# One tyrosine, many arginines: reading a binder interface

One loop tyrosine stands out at this site: side chains from two different helices of the binder gather around it, while arginines and lysines crowd nearby. The target is a DUF995 domain-containing protein from Hyphomicrobiales, and the sequence shown may be one domain of it.

Target sequence: MSGFRTLMLLGAIAGAVSTLSSGAEAAQSKMTKPPVDSTPLTSEELFKLYNNRSWIWKEGAGYFAVKQRQFNAWTAEGKGSYGLGHWFLTDPGKLCFKATWYAKAGNAIALTCFSHRKKGNVVFQKREPEGEWYAFKTAPASLSDEYRKVRPGDYVTARFNRVRTRLSQ

Starting binder sequence: MKIKKFEDAEEMEDFVDELAEKSEKLSLILDEKRDELDDEDESKELVSLLYVAYKKGKSPEELIEIIKNF

Predicted complex (target, then binder):
């Protein structure tokens, strides 16, 4: 296994925005250096990967909506939280979402970004600023590919609304 | 048999994870097909069809054929 990937960390209000951490520990090289001879994904390539899709995490999920580049998310950590904001593509290869996260204890704004580079048939991803590079999407696919959890459609908004309603009571 | 309607996305993804535990090959083929479909309703329909077949005792190889023919 080429490195430990934790599913998307969402920052805190508390732990709400810190839920995506690398999954199973496997470290190849714990390097912050980009894969040799890789190039950043273009904005068009990134858009295709994320637009109108839901990223399913271990204890939450986030939806990258078409309309207005909205980002809706929920987490089950602690007593739960929901995030509301926008996603955007910036710098070559970077996907970001900036959201306000609401939990019982309060709210906070967080910016979460991932860099993407390709080499051959492999897309590598790194959580900014200090994450490690890992294989995100391969061809042929591997069970360790986090891209397996990036599903077409909205699998988020129903639970997002339930969490929001619960937290406003 | 009735068509399976999952209560929510969590129930559906739990089933998908169960299939992955049974067969790595099945799981990867399903994930690739869902990505190719690039459509929420078709993706849900496929997973529901697999659920019904799985509960009827179909093997991972038989489920793979269902995916390929979808």
């Amino acid at each position: 296994m080429s490195g430990f990937r934790t599913l998307m960390l969402l920052g805190a209000i508390a732990g709400a925005v810190s839920t995506l951490s690398s999954g199973a520990e496997a470290a190849q090289s714990k390097m912050t250096k980009p894969p040799v001879d890789s190039t950043p994904l273009t904005s068009e390539e990134l858009f295709k990967l994320y637009n109108n899709r839901s990223w399913i995490w271990k204890e939450g999920a986030g939806y990258f909506a078409v309309k207005q580049r909205q980002f809706n998310a929920w987490t089950a950590e602690g007593k739960g939280s929901y995030g509301l904001g926008h996603w955007f593509l910036t710098d070559p290869g970077k996907l970001c979402f900036k959201a306000t996260w609401y939990a019982k204890a309060g709210n906070a704004i967080a910016l979460t970004c991932f860099s993407h580079r390709k080499k051959g048939n492999v897309v590598f991803q790194k959580r900014e600023p200090e994450g490690e590079w890992y294989a995100f999407k391969t061809a042929p696919a591997s069970l360790s590919d986090e891209y397996r959890k990036v599903r077409p459609g909205d699998y988020v908004t129903a639970r997002f609304n339930r969490v929001r309603t619960r937290l406003s009571q | 048999m009735k068509i399976k309607k999952f209560e929510d996305a969590e129930e559906m993804e739990d089933f998908v994870d169960e299939l992955a535990e049974k067969s790595e090959k099945l799981s990867l083929i399903l994930d690739e097909k869902r990505d190719e479909l690039d459509d929420e309703d078709e993706s849900k329909e496929l997973v529901s069809l697999l659920y019904v077949a799985y509960k009827k005792g179909k093997s991972p190889e038989e489920l793979i054929e269902i995916i390929k023919n979808f």

Structures and outcomes alike are computed here; none has been measured.

The tyrosine is Y155 of the target. In the starting model, the binder's A9 and M12 (helix 1) and E40 and K44 (helix 3) all rest against it. Around it lie the target's basic residues, R53, R148, K149, R151 and R159, which the binder meets mostly with acids. Further along, the binder's L28 and E24 (helix 2) cover the target's loop residue L143.

Each design below makes one replacement in the running best, meaning the best design so far. Try to answer each question before reading on.

## Acids and arginines: R53, R148 and R151

Q: In a design where the running best acquires D to E at position 38, which way would predicted binding move?

A: Downward, most likely, and by a lot; the running best stays as it is. Binder residue D38 sits in the loop between helices 2 and 3, where it forms a salt bridge with the target's R53. E38 has the same charge on a side chain one carbon longer, yet the model no longer settles on a clear way for the binder to dock. Charge is unchanged, so the likelier culprit is length.

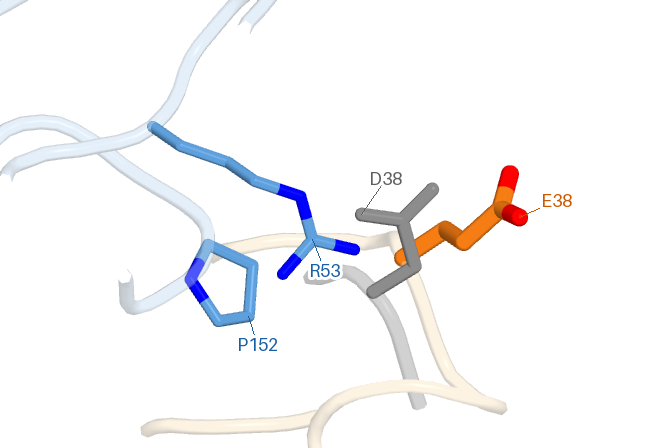
Close-up of D to E at position 38, with the old side chain in gray, the new one in orange, and the target's R53 and P152 in blue. Dashes in these pictures mark polar contacts in a single prediction; the discussion ignores those that don't recur across predictions.

Q: Would the binder be predicted to bind better or worse after S to N at position 27?

A: Worse, apparently, and much worse, so S27 is kept. This helix 2 serine hydrogen-bonds to the target's R148. Asparagine is also polar and could in principle do the same, but with N27 the prediction gives no trustworthy placement. The added size may be what this spot cannot take.

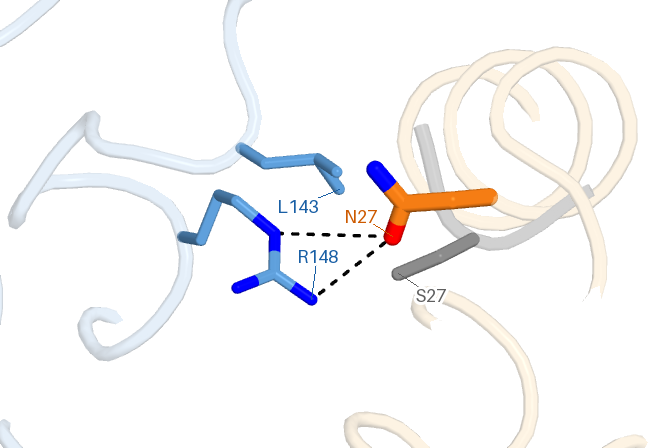
Close-up of S to N at position 27, with the target's L143 and R148.

Q: If we swap in the E to L variant at position 13, is the binder predicted to hold the target any differently?

A: Yes, it is expected to lose hold badly, and the replacement is dropped. E13, on helix 1, makes a salt bridge with the target's R151. Leucine has no charge to offer an arginine, which probably accounts for at least part of the fall. The docked arrangement itself becomes uncertain in the model.

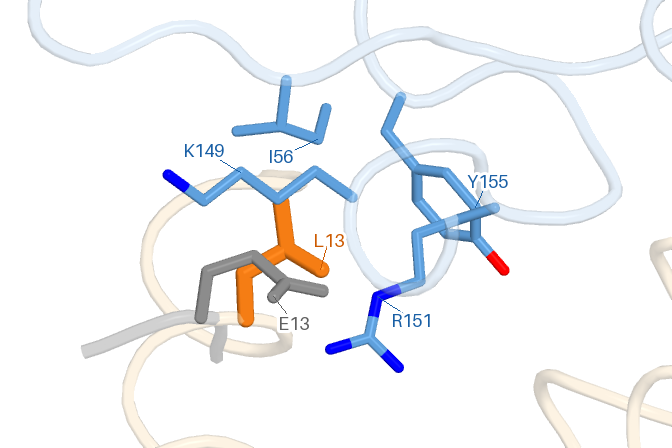
Close-up of E to L at position 13, with the target's I56, K149, R151 and Y155.

Q: Suppose the running best acquires R to L at position 34. Which direction would predicted binding take?

A: Upward, most likely, and this design becomes the running best. R34 is a helix 2 residue lying against the target's R151, positive beside positive. L34 makes only slight contact with R151 and P152, so it gains little by itself; relief from the like charges is the plausible benefit. Elsewhere, the binder's A9 now also packs against the target's I56 and pairs backbone to backbone with Y155, while M12 reaches R151.

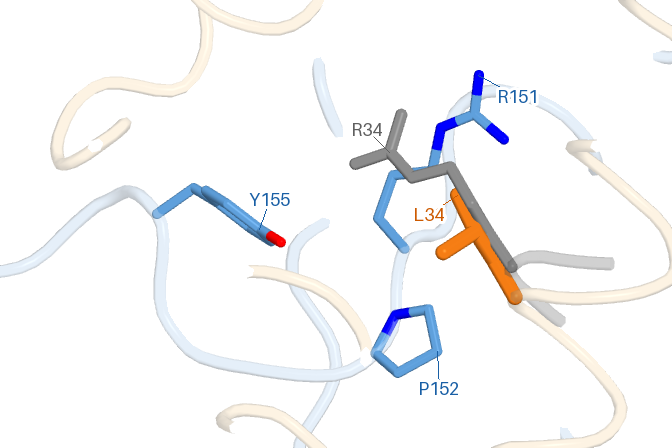
Close-up of R to L at position 34, with the target's R151, P152 and Y155.

## Small and greasy positions on helices 1 and 2

Q: Would the binder bind better or worse, by prediction, after A to I at position 20?

A: Worse, it seems, by a wide margin; A20 remains. This helix 1 alanine has no steady contact with the target, so lost contacts cannot explain the result. Isoleucine is considerably bulkier, and it may disturb the binder's own packing or its fit, but the model, which finds no dependable pose, does not say which.

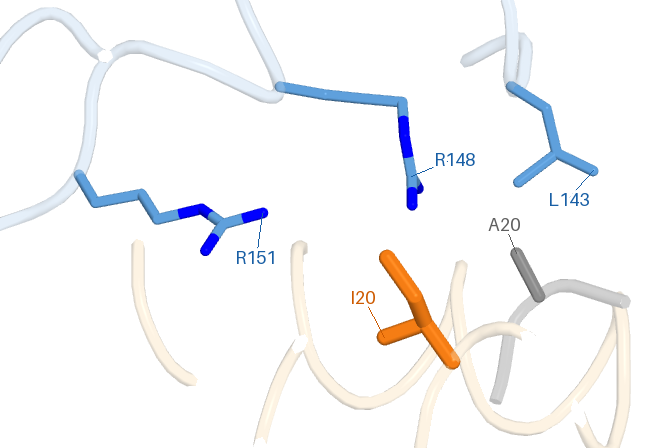
Close-up of A to I at position 20, with the target's L143, R148 and R151.

Q: If we swap in the L to K variant at position 28, does the model expect the binder to hold on any differently?

A: Yes, it should lose much of its hold, and the running best is unchanged. L28, on helix 2, covers the target's loop residues A141, S142 and L143. Lysine puts a positive charge where a greasy side chain had met L143, a poor exchange on chemical grounds. With K28, the predicted complex has no well-defined arrangement.

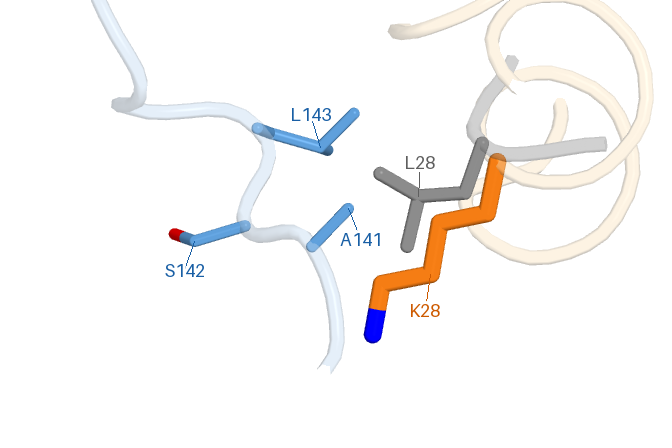
Close-up of L to K at position 28, with the target's A141, S142 and L143.

Q: With A to M at position 9 in the running best, where would predicted binding go?

A: Downward, most likely, though not as steeply as in the designs that lose their pose. The replacement is not kept. On helix 1, A9 packs against the target's I56 and Y155 and shares a backbone-to-backbone hydrogen bond with Y155. M9 keeps the packing but loses that bond. Also gone are M12's packing on R151 and the hydrogen bond from K44 to the backbone of D154. A longer side chain may hold the helix slightly too far away.

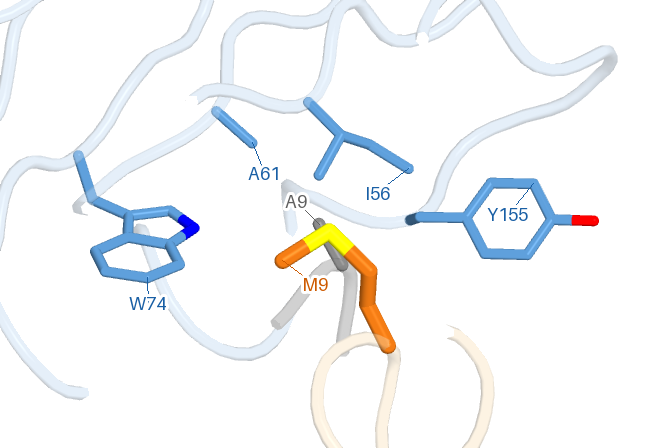
Close-up of A to M at position 9, with the target's I56, A61, W74 and Y155.

## Helix 3 beside G153, D154 and Y155

Q: Would E to S at position 40 leave the binder better or worse off in the prediction?

A: Worse, and severely so; E40 stays. This helix 3 glutamate packs against the target's loop residues G153 and D154, and its side chain hydrogen-bonds to the backbone of D154. Serine is much shorter and uncharged, so it probably cannot fill the same role. No convincing docked position emerges for this design.

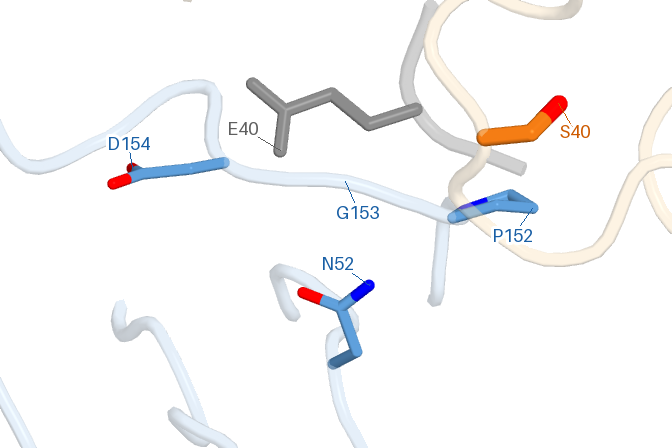
Close-up of E to S at position 40, the variant laid onto the earlier design's pose, with the target's N52, P152, G153 and D154.

Q: If the same position takes E to H instead, is the binder's predicted hold on the target any different?

A: Yes, it is much weaker by prediction, and again E40 is retained. The contacts at stake are the same: packing on G153 and D154, and the bond to D154's backbone. Histidine has more bulk than serine, but it too lacks glutamate's negative charge, and the model still cannot place the binder with confidence. Restoring size alone does not appear to be enough.

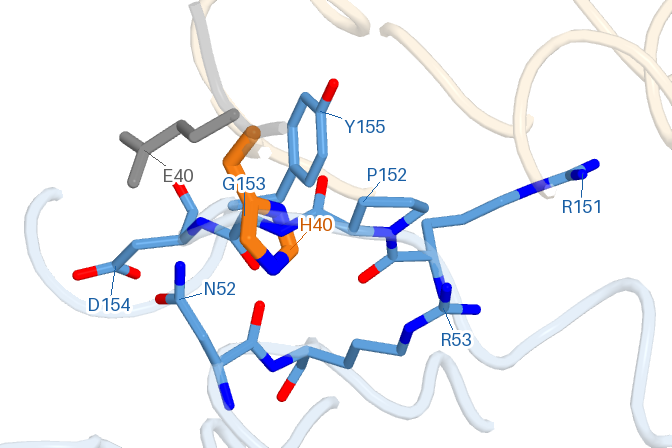
Close-up of E to H at position 40, the variant laid onto the earlier design's pose, with the target's N52, R53, R151, P152, G153, D154 and Y155.

Q: Let the running best acquire S to N at position 43. Which direction would predicted binding move?

A: Downward, most likely, and far; the design is set aside. S43 is on helix 3 and only grazes the target's P152 and Y155. Such a light contact does not account for so large a loss. Asparagine is bigger, and a tight fit here is one possible reason, but the model loses its clear pose and leaves the matter open.

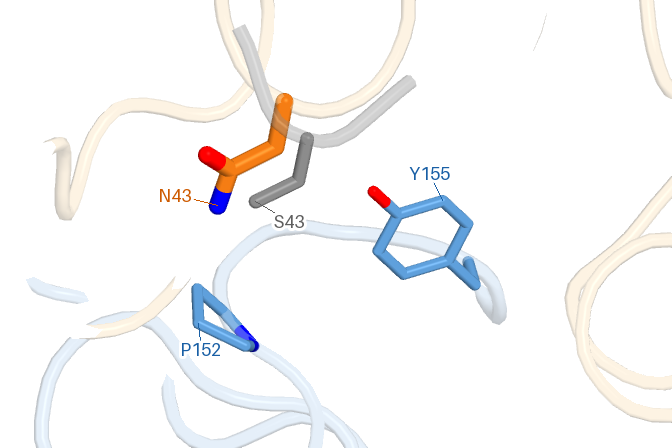
Close-up of S to N at position 43, with the target's P152 and Y155.

## Between R53 and Y147

Q: Would the binder be expected to bind better or worse after D to N at position 35?

A: Worse, apparently, by a plain margin, so D35 is kept. On helix 2, D35 forms a salt bridge with the target's R53, and it both packs on and hydrogen-bonds to Y147; its backbone also hydrogen-bonds to R53. N35 keeps only a hydrogen bond to R53. Asparagine is close to aspartate in size but neutral, so the missing charge is the natural suspect.

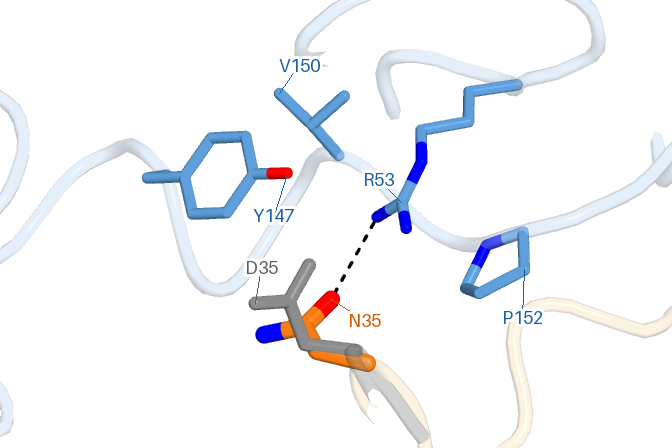
Close-up of D to N at position 35, with the target's R53, Y147, V150 and P152.

## Helix 1 along I56, W57 and K149

Q: If we swap in the E to R variant at position 10, does the prediction have the binder holding on any differently?

A: Yes, it should hold on better, and this becomes the running best. E10 had a salt bridge with the target's R159. R10 gives that up, and its side chain instead hydrogen-bonds to the backbone of W57, on a target strand. The new bond may more than repay the lost one, though the contacts alone do not prove it. An acid facing an arginine is evidently not always the favored choice.

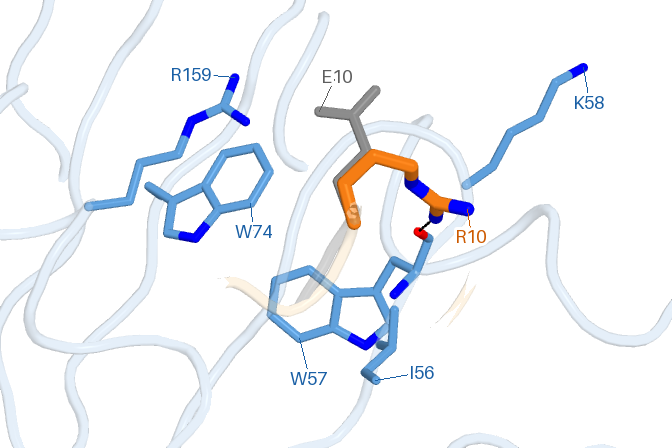
Close-up of E to R at position 10, with the target's I56, W57, K58, W74 and R159.

Q: And if the running best acquires M to F at position 12, which way would predicted binding move?

A: Upward, most likely; the replacement is carried forward. M12 packs on the target's R151 and Y155. F12 keeps both and adds I56. An aromatic ring is at home against a tyrosine and a greasy isoleucine, and it can also lie comfortably beside an arginine, so the broader contact is a reasonable explanation.

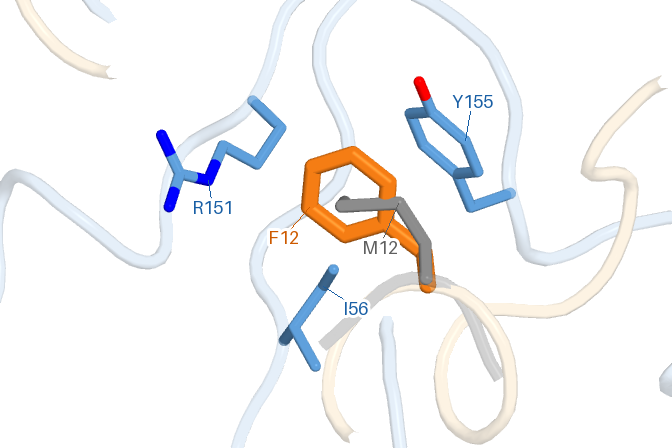
Close-up of M to F at position 12, with the target's I56, R151 and Y155.

Q: Would the binder do better or worse, in the model's view, after E to W at position 13?

A: Worse, by a large step, and E13 remains. In the running best, E13 packs on the target's I56 and K149 and forms a salt bridge with K149. W13 still packs on both and adds R148, while E40 elsewhere gains a hydrogen bond to D154's backbone. What disappears is the salt bridge. Losing the negative charge among basic residues likely hurts, but the size of the drop exceeds what the contacts show.

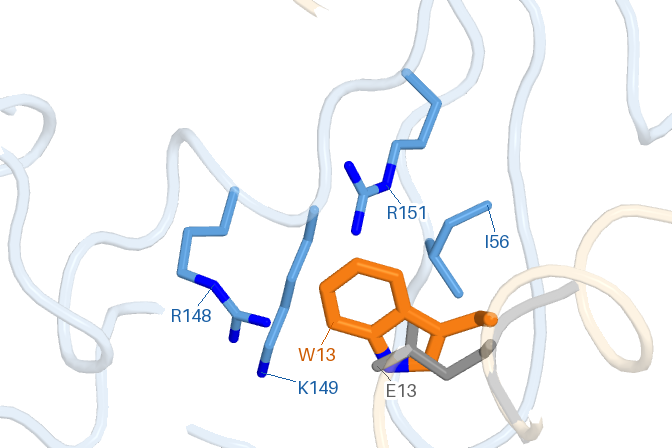
Close-up of E to W at position 13, with the target's I56, R148, K149 and R151.

## Helix 3 again, at D154

Q: If we swap in the K to R variant at position 44, is the binder predicted to keep its hold on the target?

A: Not entirely; it loses some hold, and K44 stays. This helix 3 lysine packs on the target's Y155, and its side chain hydrogen-bonds to the backbone of D154. R44 does both as well, and E40 gains a bond to the same backbone. The losses lie elsewhere: D8's salt bridge with R162, F12's packing on I56 and E13's packing on K149. The charge is the same, so arginine's larger head may be shifting the binder slightly.

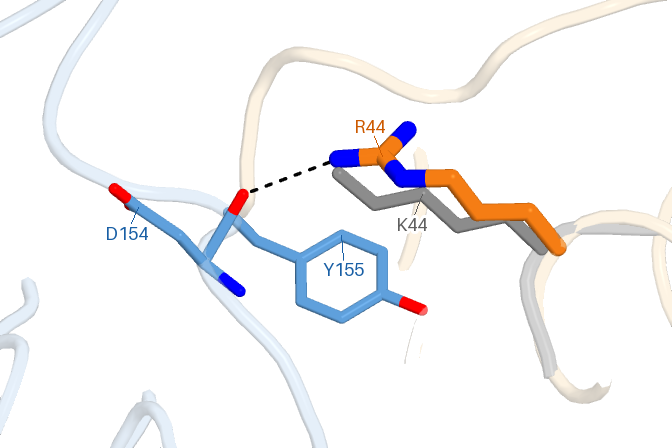
Close-up of K to R at position 44, with the target's D154 and Y155.

Q: In a design where the running best acquires E to Q at position 40, which direction would predicted binding take?

A: Downward, most likely, by a plain margin, and E40 is kept. Q40 hydrogen-bonds to the backbone of D154 and still packs on G153, but no longer on D154. The binder's E13 gains a salt bridge with R151, while F12 loses I56 and E13 loses its packing on K149. Glutamine nearly matches glutamate in size, so the missing negative charge is the simplest explanation.

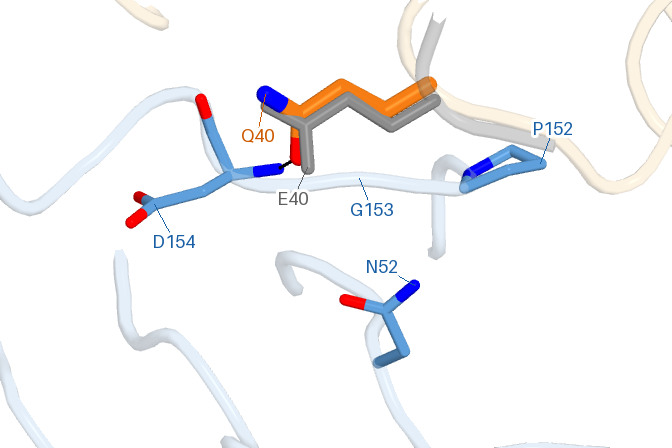
Close-up of E to Q at position 40, with the target's N52, P152, G153 and D154.

## The best design

The overall best carries three replacements: R to L at position 34, E to R at position 10 and M to F at position 12. Its predicted binding is far better than that of the starting design, and its modelled interface is well defined.

Final binder sequence: MKIKKFEDAREFEDFVDELAEKSEKLSLILDEKLDELDDEDESKELVSLLYVAYKKGKSPEELIEIIKNF

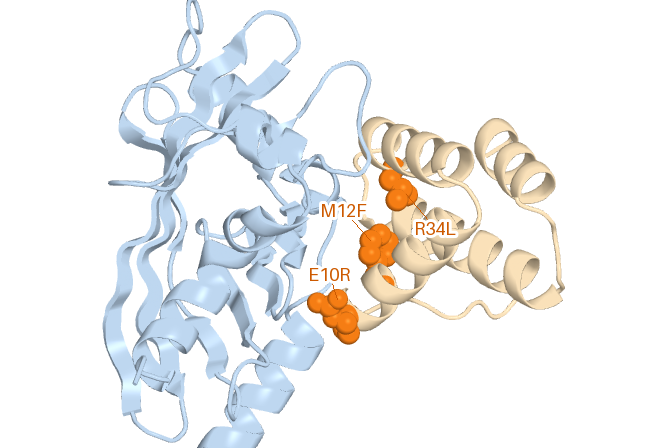
The whole final complex, with the target in pale blue, the binder in pale orange, and the side chains that differ from the start as orange spheres.

## What this target wants from a binder

The predictions favor acids of the right length facing the target's basic residues. Aspartate suits positions 35 and 38, near R53, and glutamate suits position 13, near K149 and R151. D31, which bridges R148 and R151 in the final model, fits the same pattern but was never varied. The rule has limits: at position 10, arginine is favored over glutamate, perhaps because it reaches the backbone of W57.

Around Y155, the predictions favor a snug fit. Position 9 wants a small alanine that lets the backbones meet, and position 12 wants a broad aromatic ring across I56, R151 and Y155. Position 28 wants a greasy side chain over L143, not a charged one.

On helix 3, keep glutamate at position 40 and lysine at position 44. Serine, histidine and glutamine all fare worse at position 40, and glutamine does so even with a hydrogen bond to D154's backbone, so that bond alone is not a sign of success.

Avoid a positive charge beside R151 at position 34, where leucine is favored. Be wary, too, of adding bulk at positions 20, 27 and 43: each larger side chain tried there is predicted to do serious harm, though the contacts do not fully explain why.